# Nanobody mutations at the CbpM interface

The target, chaperone modulatory protein CbpM from Acetobacteraceae: MITLETLCMRIGNVPQDEVLGWIDSDWLRPEGGRGHYLFREIDEARARLILELRDDMGINTEGMPVVLSLLDQLYAARRQMLRLREAISVPRENELRSRLRALLASTQD

The starting binder, a nanobody (VHH): EVKLVESGGGLVQPGGSLRLSCAASGFLKSLLALGWYRQTPGKQRDLVADIDLYGLAIVGDSVKGRFTISRDNTKNTVYLQMNSLKPEDTAVYYCAARYVGSPPPDYWGQGTQVTVSS

A model of the two together, with the target as the first chain:
């Protein structure tokens, strides 16, 4: 985990107040609290993504939460599909039926 | 507008190891899923492995447990560690990139030969 100061330097010397604004807007959700934020590698990746959406696509402040929400939903769907794919790829017919039943029970009762 | 620079192929004995790397640059590079496909003469390119921004990896059944894909988001570089190499792993390996939700891959490297021979 890294501090706010280290994160800001790593992502291109972004001002700390700008990243604090992203946290206040719920675009970025590090651990800890005000004055004591700690950032994981996934938080750093998300910070880089915010910069690319702003700089490469020109996403403004009003659009950013919409785009980030849609990307979050897309990656969540990908995770669910990979979990299903792993369950289906287990060999033996009986085990496949068992895994499919467990997946269906956990998502659709 | 996306560019892929790959390296690391070569000749290796059965049971040996190789590490491939591929650096991505260009438009919205963090949203690219990056990975490797391989091709033997006369066959289609087959997925070996890919990995997205959040480290979610898909690994082909024939290489699962022997090959590991990893990603350095600071360098936008993907690595394929190939262990316990077998003669059937002999192929041209292509770095490939796609934006999430867009199969098949949109962008391809030039390919690097991996040869596993005693």
């Amino acid at each position: 985990m890294i501090t706010l100061e280290t994160l800001c330097m790593r992502i291109g010397n972004v001002p700390q107040d700008e990243v604090l604004g992203w946290i206040d807007s719920d675009w970025l959700r590090p651990e800890g609290g005000r004055g004591h934020y700690l950032f994981r590698e996934i938080d750093e990746a998300r910070a880089r993504l915010i910069l690319e959406l702003r700089d490469d696509m020109g996403i403004n402040t009003e659009g950013m939460p919409v785009v980030l929400s849609l990307l979050d939903q897309l990656y969540a769907a990908r995770r669910q599909m990979l979990r299903l794919r792993e369950a289906i790829s287990v060999p033996r017919e009986n085990e496949l039926r068992s895994r499919l039943r467990a997946l269906l029970a956990s998502t659709q009762d | 507008e996306v560019k892929l620079v790959e390296s690391g192929g070569g000749l290796v004995q059965p049971g040996g190891s190789l590490r491939l790397s591929c650096a991505a640059s260009g438009f919205l590079k963090s949203l690219l899923a990056l990975g490797w496909y391989r091709q033997t003469p006369g066959k289609q390119r087959d997925l070996v492995a890919d990995i997205d921004l959040y480290g979610l990896a898909i690994v082909g059944d024939s290489v699962k447990g022997r090959f590991t894909i990893s990603r350095d988001n600071t360098k936008n570089t993907v690595y394929l560690q190939m262990n316990s190499l077998k003669p059937e792993d002999t192929a041209v390996y292509y770095c490939a990139a796609r934006y999430v939700g867009s199969p098949p891959p949109d962008y391809w490297g030039q390919g690097t030969q991996v040869t596993v021979s005693s």

The site is helical. The binder's CDR1 loop lies against target Leu49, Glu52, Asp56 and Met57, while CDR2 and CDR3 gather around target Tyr75 and Arg78. Numbering is sequential along each chain and follows no antibody scheme. All structures and outcomes here are computed predictions, untested by experiment.

Each trial mutates the parent sequence, the best binder so far, and is compared with it. Mutations carry forward only where stated.

## Trial 1: Y54T

Tyr54 in CDR2 rests against target Ile42 and Tyr75. With the smaller threonine there, how well does the nanobody bind?

Result: Probably about as well as before. Thr54 reaches both residues, suggesting that these contacts do not require a ring. The parent sequence keeps tyrosine.

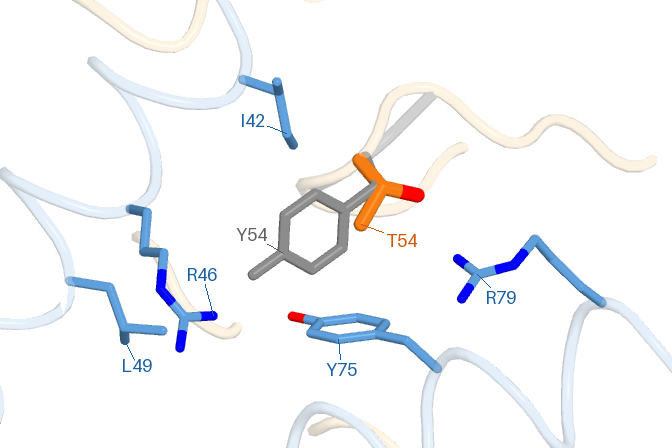
Y54T, with the old side chain in gray, the new in orange, and target residues including Ile42 and Tyr75 in blue. The close-ups each come from a single predicted structure, whose polar contacts are dashed; the description keeps to bonds found in a majority of the models.

## Trial 2: Y54F

Phenylalanine keeps the ring that meets target Ile42 and Tyr75 but drops its hydroxyl. Is it worth making?

Result: Probably not; binding is predicted to fall sharply. The binder cannot be placed reliably. Threonine also has a hydroxyl, so that group may help in this sequence, though no contact shows how.

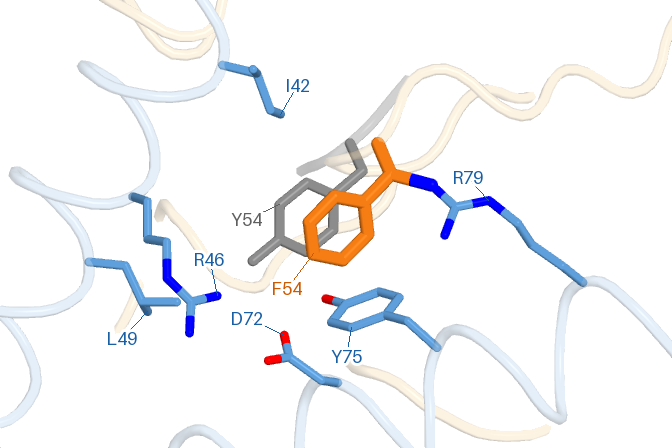
Y54F among target Ile42, Arg46, Asp72 and Tyr75.

## Trial 3: Y54R

Arginine replaces the ring beside target Ile42 and Tyr75 with a long, charged chain. Should the variant keep, gain or lose binding?

Result: It is likely to lose binding. No dependable complex emerges. Nearby target Arg46 and Arg79 may disfavor another positive charge.

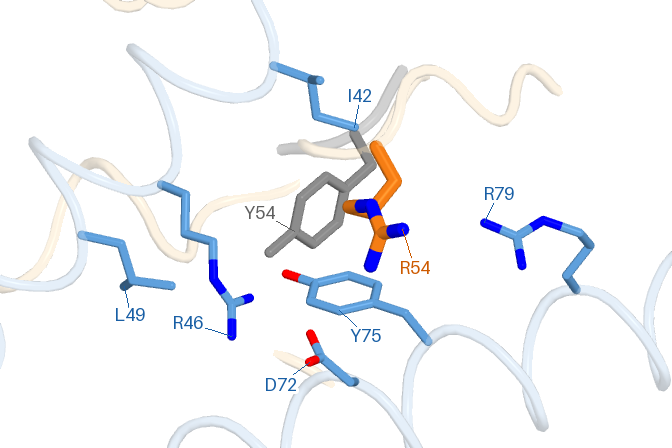
Y54R with target Ile42, Arg46, Tyr75 and Arg79.

## Trial 4: D52Y/L53Y/L56W

In CDR2, Asp52 touches target Tyr75 and forms a salt bridge with Arg78. Binder Leu53 meets target Ala45 and Leu49, and binder Leu56 meets target Arg78, Arg79 and Leu82. With all three made aromatic, how does binding fare?

Result: Probably far less well. The binder's position becomes uncertain. Crowding or loss of the salt bridge could be responsible, but their effects cannot be separated.

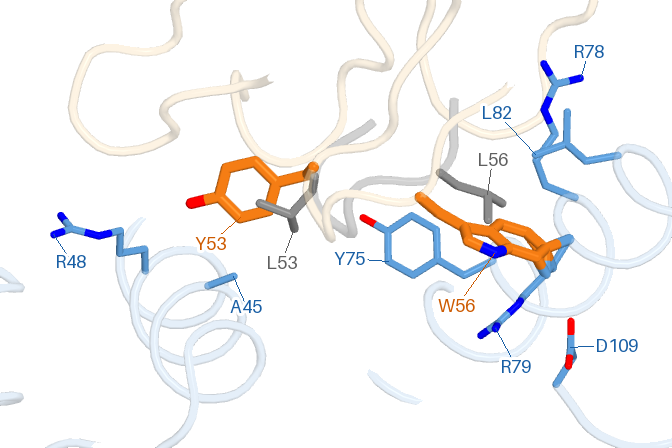
L56W and L53Y with target Ala45, Tyr75, Arg78 and Leu82.

## Trial 5: L28G/Y54F/L56D

Leu28 in CDR1 contacts target Glu52, Leu53, Asp56 and Met57. It loses its side chain, while binder Tyr54, by target Ile42 and Tyr75, loses its hydroxyl, and binder Leu56, by target Arg78, Arg79 and Leu82, turns acidic. Is this worthwhile?

Result: Probably not; a large loss of binding is predicted, with no trustworthy arrangement. Removing two leucines may cost nonpolar packing, but Y54F alone already does badly in this parent sequence.

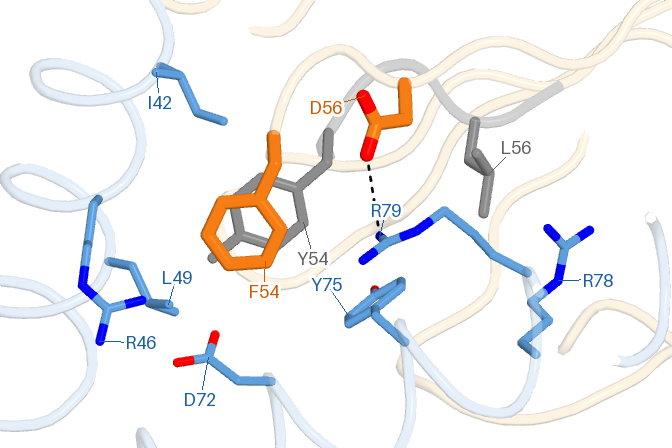
Y54F and L56D with target Ile42, Tyr75, Arg78 and Arg79.

## Trial 6: L28A

Leu28 lies against target Glu52, Leu53, Asp56 and Met57, with a backbone hydrogen bond to Asp56. Is trimming it to alanine expected to keep, gain or lose binding?

Result: Likely to keep it. Ala28 touches only target Met57, but other contacts may compensate: binder Leu31 reaches target Met57, binder Tyr54 reaches target Ala45, and binder Leu56 gains a backbone hydrogen bond to target Arg78. The parent sequence retains leucine.

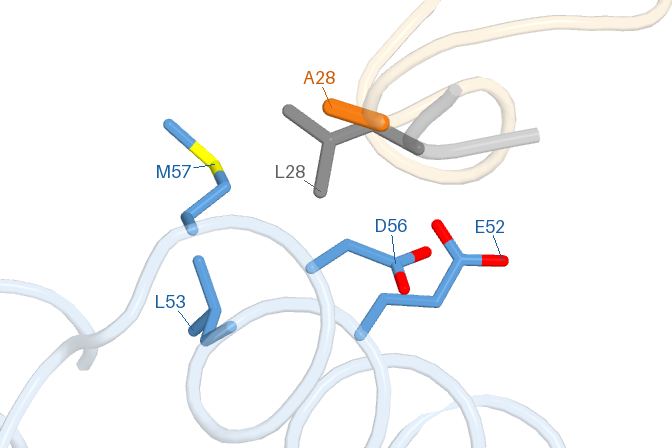
L28A with target Glu52, Leu53, Asp56 and Met57.

## Trial 7: L53S

Binder Leu53 in CDR2 leans on target Ala45 and Leu49. After a change to small, polar serine, how well does the nanobody bind?

Result: Probably better than before. Ser53 only grazes target Ala45 and Tyr75, yet binder Ser30 now meets target Leu49, and binder Tyr54 adds target Ala45 and Arg46. Less bulk may let these neighbors settle closer. L53S joins the parent sequence.

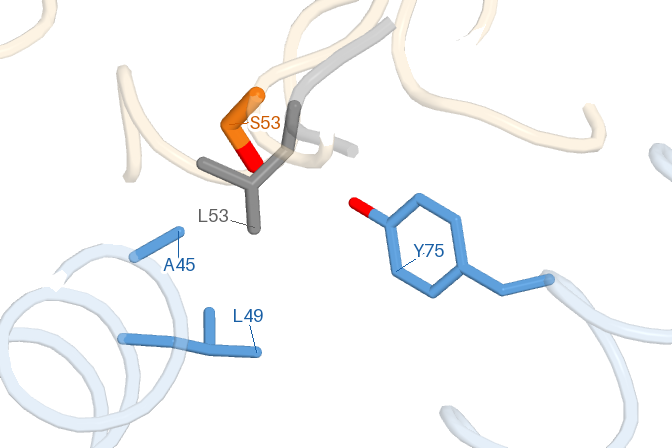
L53S with target Ala45, Leu49 and Tyr75.

## Trial 8: S53G

Ser53 makes only glancing contact with target Ala45 and Tyr75. Is shrinking it to glycine worth it?

Result: Probably not; predicted binding drops steeply. The binder finds no well-defined position. Glycine may make CDR2 too flexible, whereas serine relieves bulk without that cost.

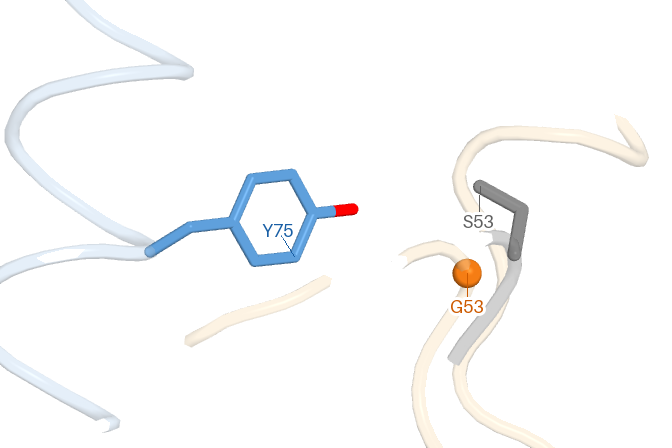
S53G beside target Tyr75.

## Trial 9: Y99F

Tyr99 in CDR3 has no consistent contact with the target. Without its hydroxyl, should binding hold, rise or fall?

Result: It is likely to fall a long way. The complex becomes uncertain, and interface contacts do not explain why. The hydroxyl might support the loop's own shape.

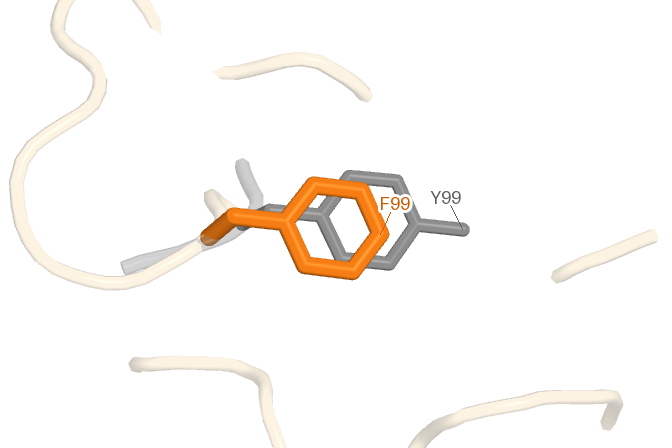
Y99F, with no target residue close enough to be drawn.

## Trial 10: Y54Q

Tyr54 now sits among target Ile42, Ala45, Arg46 and Tyr75. How well does the nanobody bind with glutamine instead?

Result: Probably much less well. There is no reliable complex to inspect. A flexible amide may suit this partly nonpolar patch less than a ring or compact threonine does.

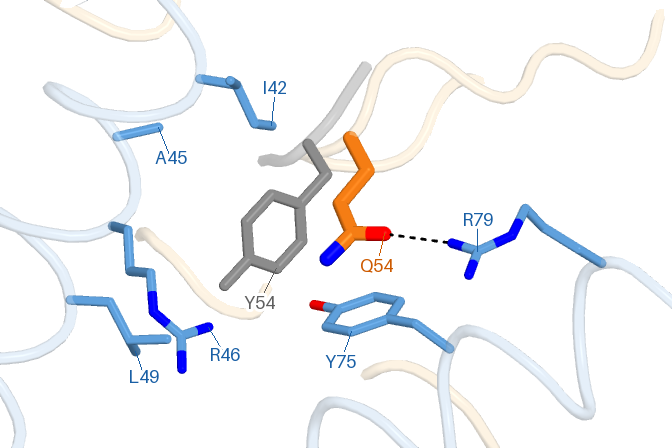
Y54Q with target Ile42, Ala45, Arg46 and Tyr75.

## Trial 11: L28S

Leu28 currently touches target Glu52 and Met57. Would serine be a useful exchange?

Result: Probably not; binding is predicted to weaken greatly, and the binder's placement is unresolved. Since alanine is tolerated in the starting sequence, polarity beside target Met57 may matter more than lost size.

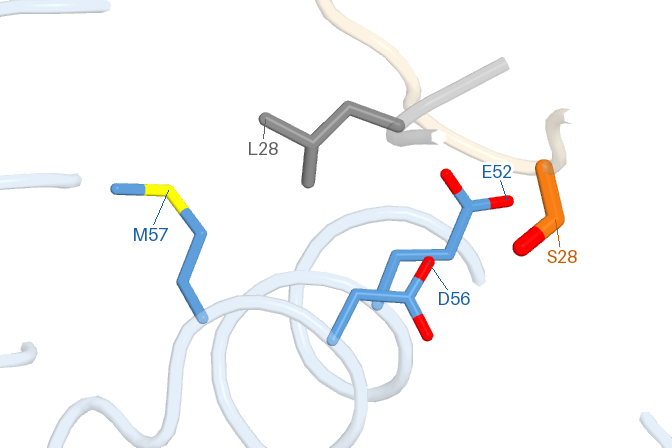
L28S, laid onto the parent's pose, with target Glu52, Asp56 and Met57.

## Trial 12: A33I

Ala33 in CDR1 makes no lasting target contact. Is the larger, branched isoleucine expected to keep, gain or lose binding?

Result: Likely to gain binding. Ile33 reaches target Arg78, plausibly filling space along the nonpolar stretch of that side chain. A33I joins L53S in the parent sequence.

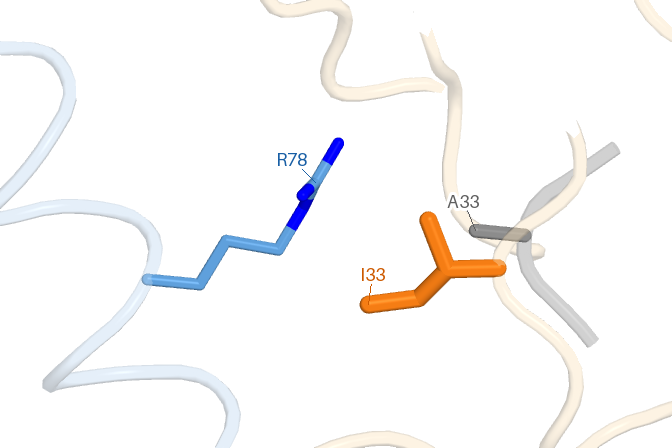
A33I beside target Arg78.

## Trial 13: L28G/Y54F/P103L

Binder Leu28 touches target Glu52 and Met57, and binder Tyr54 touches target Ile42, Ala45, Arg46 and Tyr75. Pro103 in CDR3 has no regular partner. With glycine, phenylalanine and leucine in their places, how does binding fare?

Result: Probably less well. Gly28 makes a backbone hydrogen bond to target Glu52, Phe54 loses target Ile42, and Leu103 reaches target Thr107 and Gln108. Binder Leu31 picks up target Met57. Lost packing may outweigh the additions, though no single mutation can be blamed.

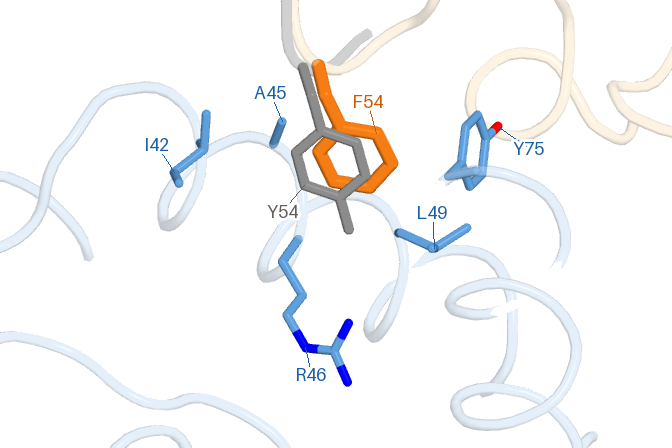
Y54F with target Ile42, Ala45, Arg46 and Tyr75.

## Trial 14: V100W

Val100 in CDR3 rests on target Leu74 and Tyr75. Is a much larger tryptophan worth having?

Result: Probably not; binding is predicted to fall. Trp100 keeps both contacts and adds target Arg78, so contacts alone do not explain the loss. The broad ring may fit awkwardly against the helix.

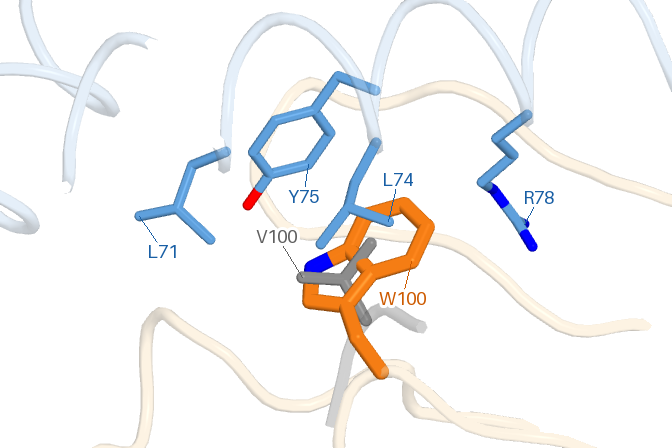
V100W with target Leu71, Leu74, Tyr75 and Arg78.

## Trial 15: Y54F/V100I/P103G

Binder Tyr54, against target Ile42, Ala45, Arg46 and Tyr75, loses its hydroxyl. Binder Val100, against target Leu74 and Tyr75, grows by one carbon. Binder Pro103, without a stable contact, becomes glycine. Should binding hold, rise or fall?

Result: It is likely to rise. Phe54 keeps tyrosine's partners, Ile100 adds target Arg78, and Gly103 remains unengaged. Modest extra bulk and a freer CDR3 may improve the fit, but the credit belongs to the set. All three enter the parent sequence.

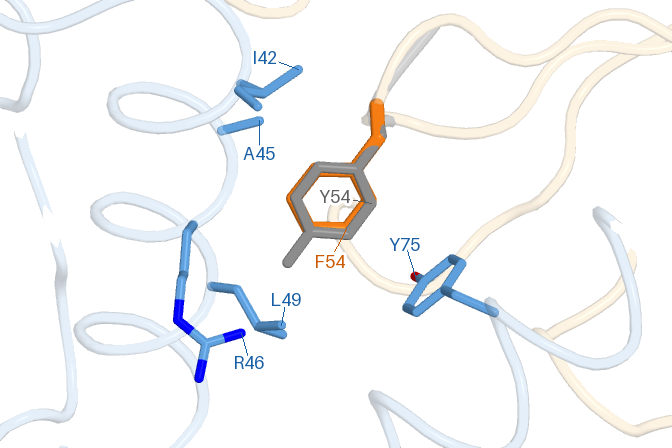
Y54F with target Ile42, Ala45, Arg46 and Tyr75.

## Trial 16: S30R

Ser30 in CDR1 touches target Leu49 and hydrogen-bonds to target Glu52 through both backbone and side chain. With arginine here, how well does the nanobody bind?

Result: Probably far less well. Arg30 keeps the backbone bond but loses the side-chain bond and brings positive charge near target Arg48. Binder Phe54 takes over the contact with target Leu49, and framework Thr74 loses its hydrogen bond to target Arg48. Repulsion and lost bonds are plausible causes.

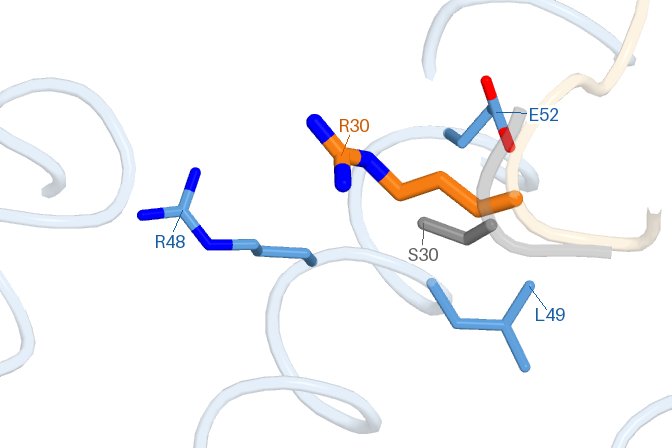
S30R with target Arg48, Leu49 and Glu52.

## Trial 17: D52I/L56Y/R98G

These binder residues surround target Arg78. Asp52 forms a salt bridge with it and touches target Tyr75; Leu56 makes a backbone hydrogen bond to it and also meets target Arg79 and Leu82; Arg98 puts a like charge nearby. Is replacing all three worthwhile?

Result: Probably not; a large fall in binding is expected. No convincing complex is modelled. Any relief from repulsion may be outweighed by the missing salt bridge or tyrosine's bulk.

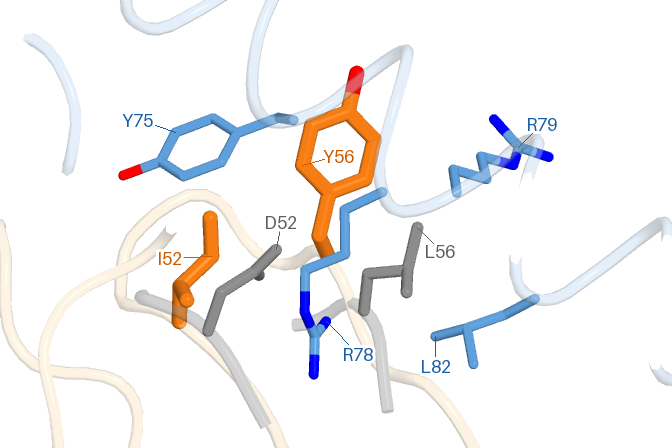
L56Y and D52I with target Tyr75, Arg78, Arg79 and Leu82.

## Trial 18: L28K

Leu28 contacts target Glu52 and Met57, near target Asp56. Should a positively charged lysine keep, gain or lose binding?

Result: It is likely to lose binding. Lys28 touches only target Met57 and pairs with neither acid. Binder Phe27 loses target Asp56, and binder Thr74 loses its bond to target Arg48. These losses seem to outweigh a new salt bridge from binder Asp61 to target Arg101.

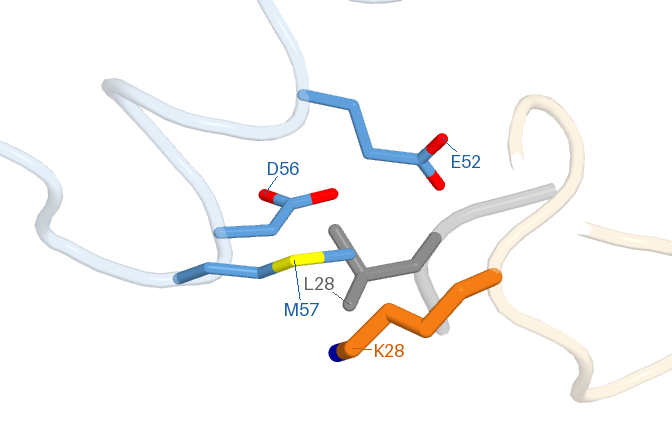
L28K with target Glu52, Asp56 and Met57.

## Trial 19: F54K

Phe54 nestles among target Ile42, Ala45, Arg46 and Tyr75. After a change to lysine, how does binding fare?

Result: Probably much worse. Lys54 keeps target Tyr75 and forms a salt bridge with target Asp72, but gives up the other packing and sits near positive Arg46. The new ion pair apparently cannot repay those costs.

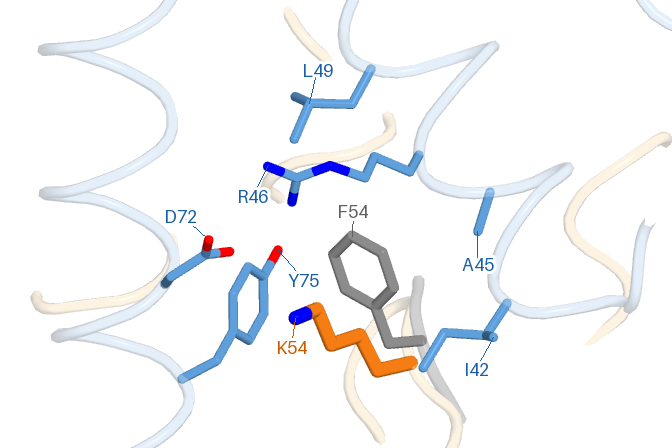
F54K with target Ile42, Arg46, Asp72 and Tyr75.

## The resulting design

The best design carries A33I/L53S/Y54F/V100I/P103G. It is predicted to bind far better than the start, with a confidently modelled interface.

Its sequence: EVKLVESGGGLVQPGGSLRLSCAASGFLKSLLILGWYRQTPGKQRDLVADIDSFGLAIVGDSVKGRFTISRDNTKNTVYLQMNSLKPEDTAVYYCAARYIGSGPPDYWGQGTQVTVSS

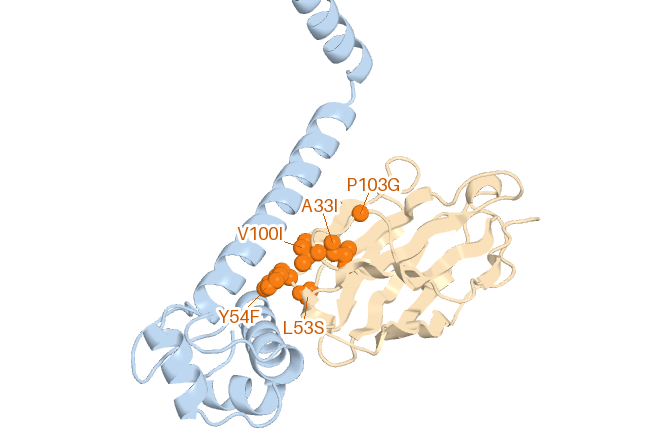
The whole final complex, with the target pale blue, the binder pale orange, and side chains that differ from the start as orange spheres.

## What CbpM wants from a binder

The predictions favor acidic and aliphatic side chains around target Arg78. Binder Asp50 and Asp52 supply salt bridges, while binder Ile33, Leu56, Ile58 and Ile100 supply packing. Of these, only Ile33 has its benefit isolated by a single mutation.

In CDR1, they favor a nonpolar residue at 28 beside target Met57, and serine at 30 bonding to target Glu52. Binder Leu31 covers target Leu49 and Leu71. In CDR2, they favor small serine at 53 and an uncharged residue at 54 that fits against target Ile42 and Tyr75. Tyrosine serves there, as does threonine in the starting sequence, while phenylalanine fares well only in the variant that also carries V100I/P103G.

The predictions disfavor positive charge at binder positions 28, 30 and 54, even with target acids nearby. They also argue against serine at 28, glycine at 53, glutamine at 54, tryptophan at 100, and removing the hydroxyl of binder Tyr99.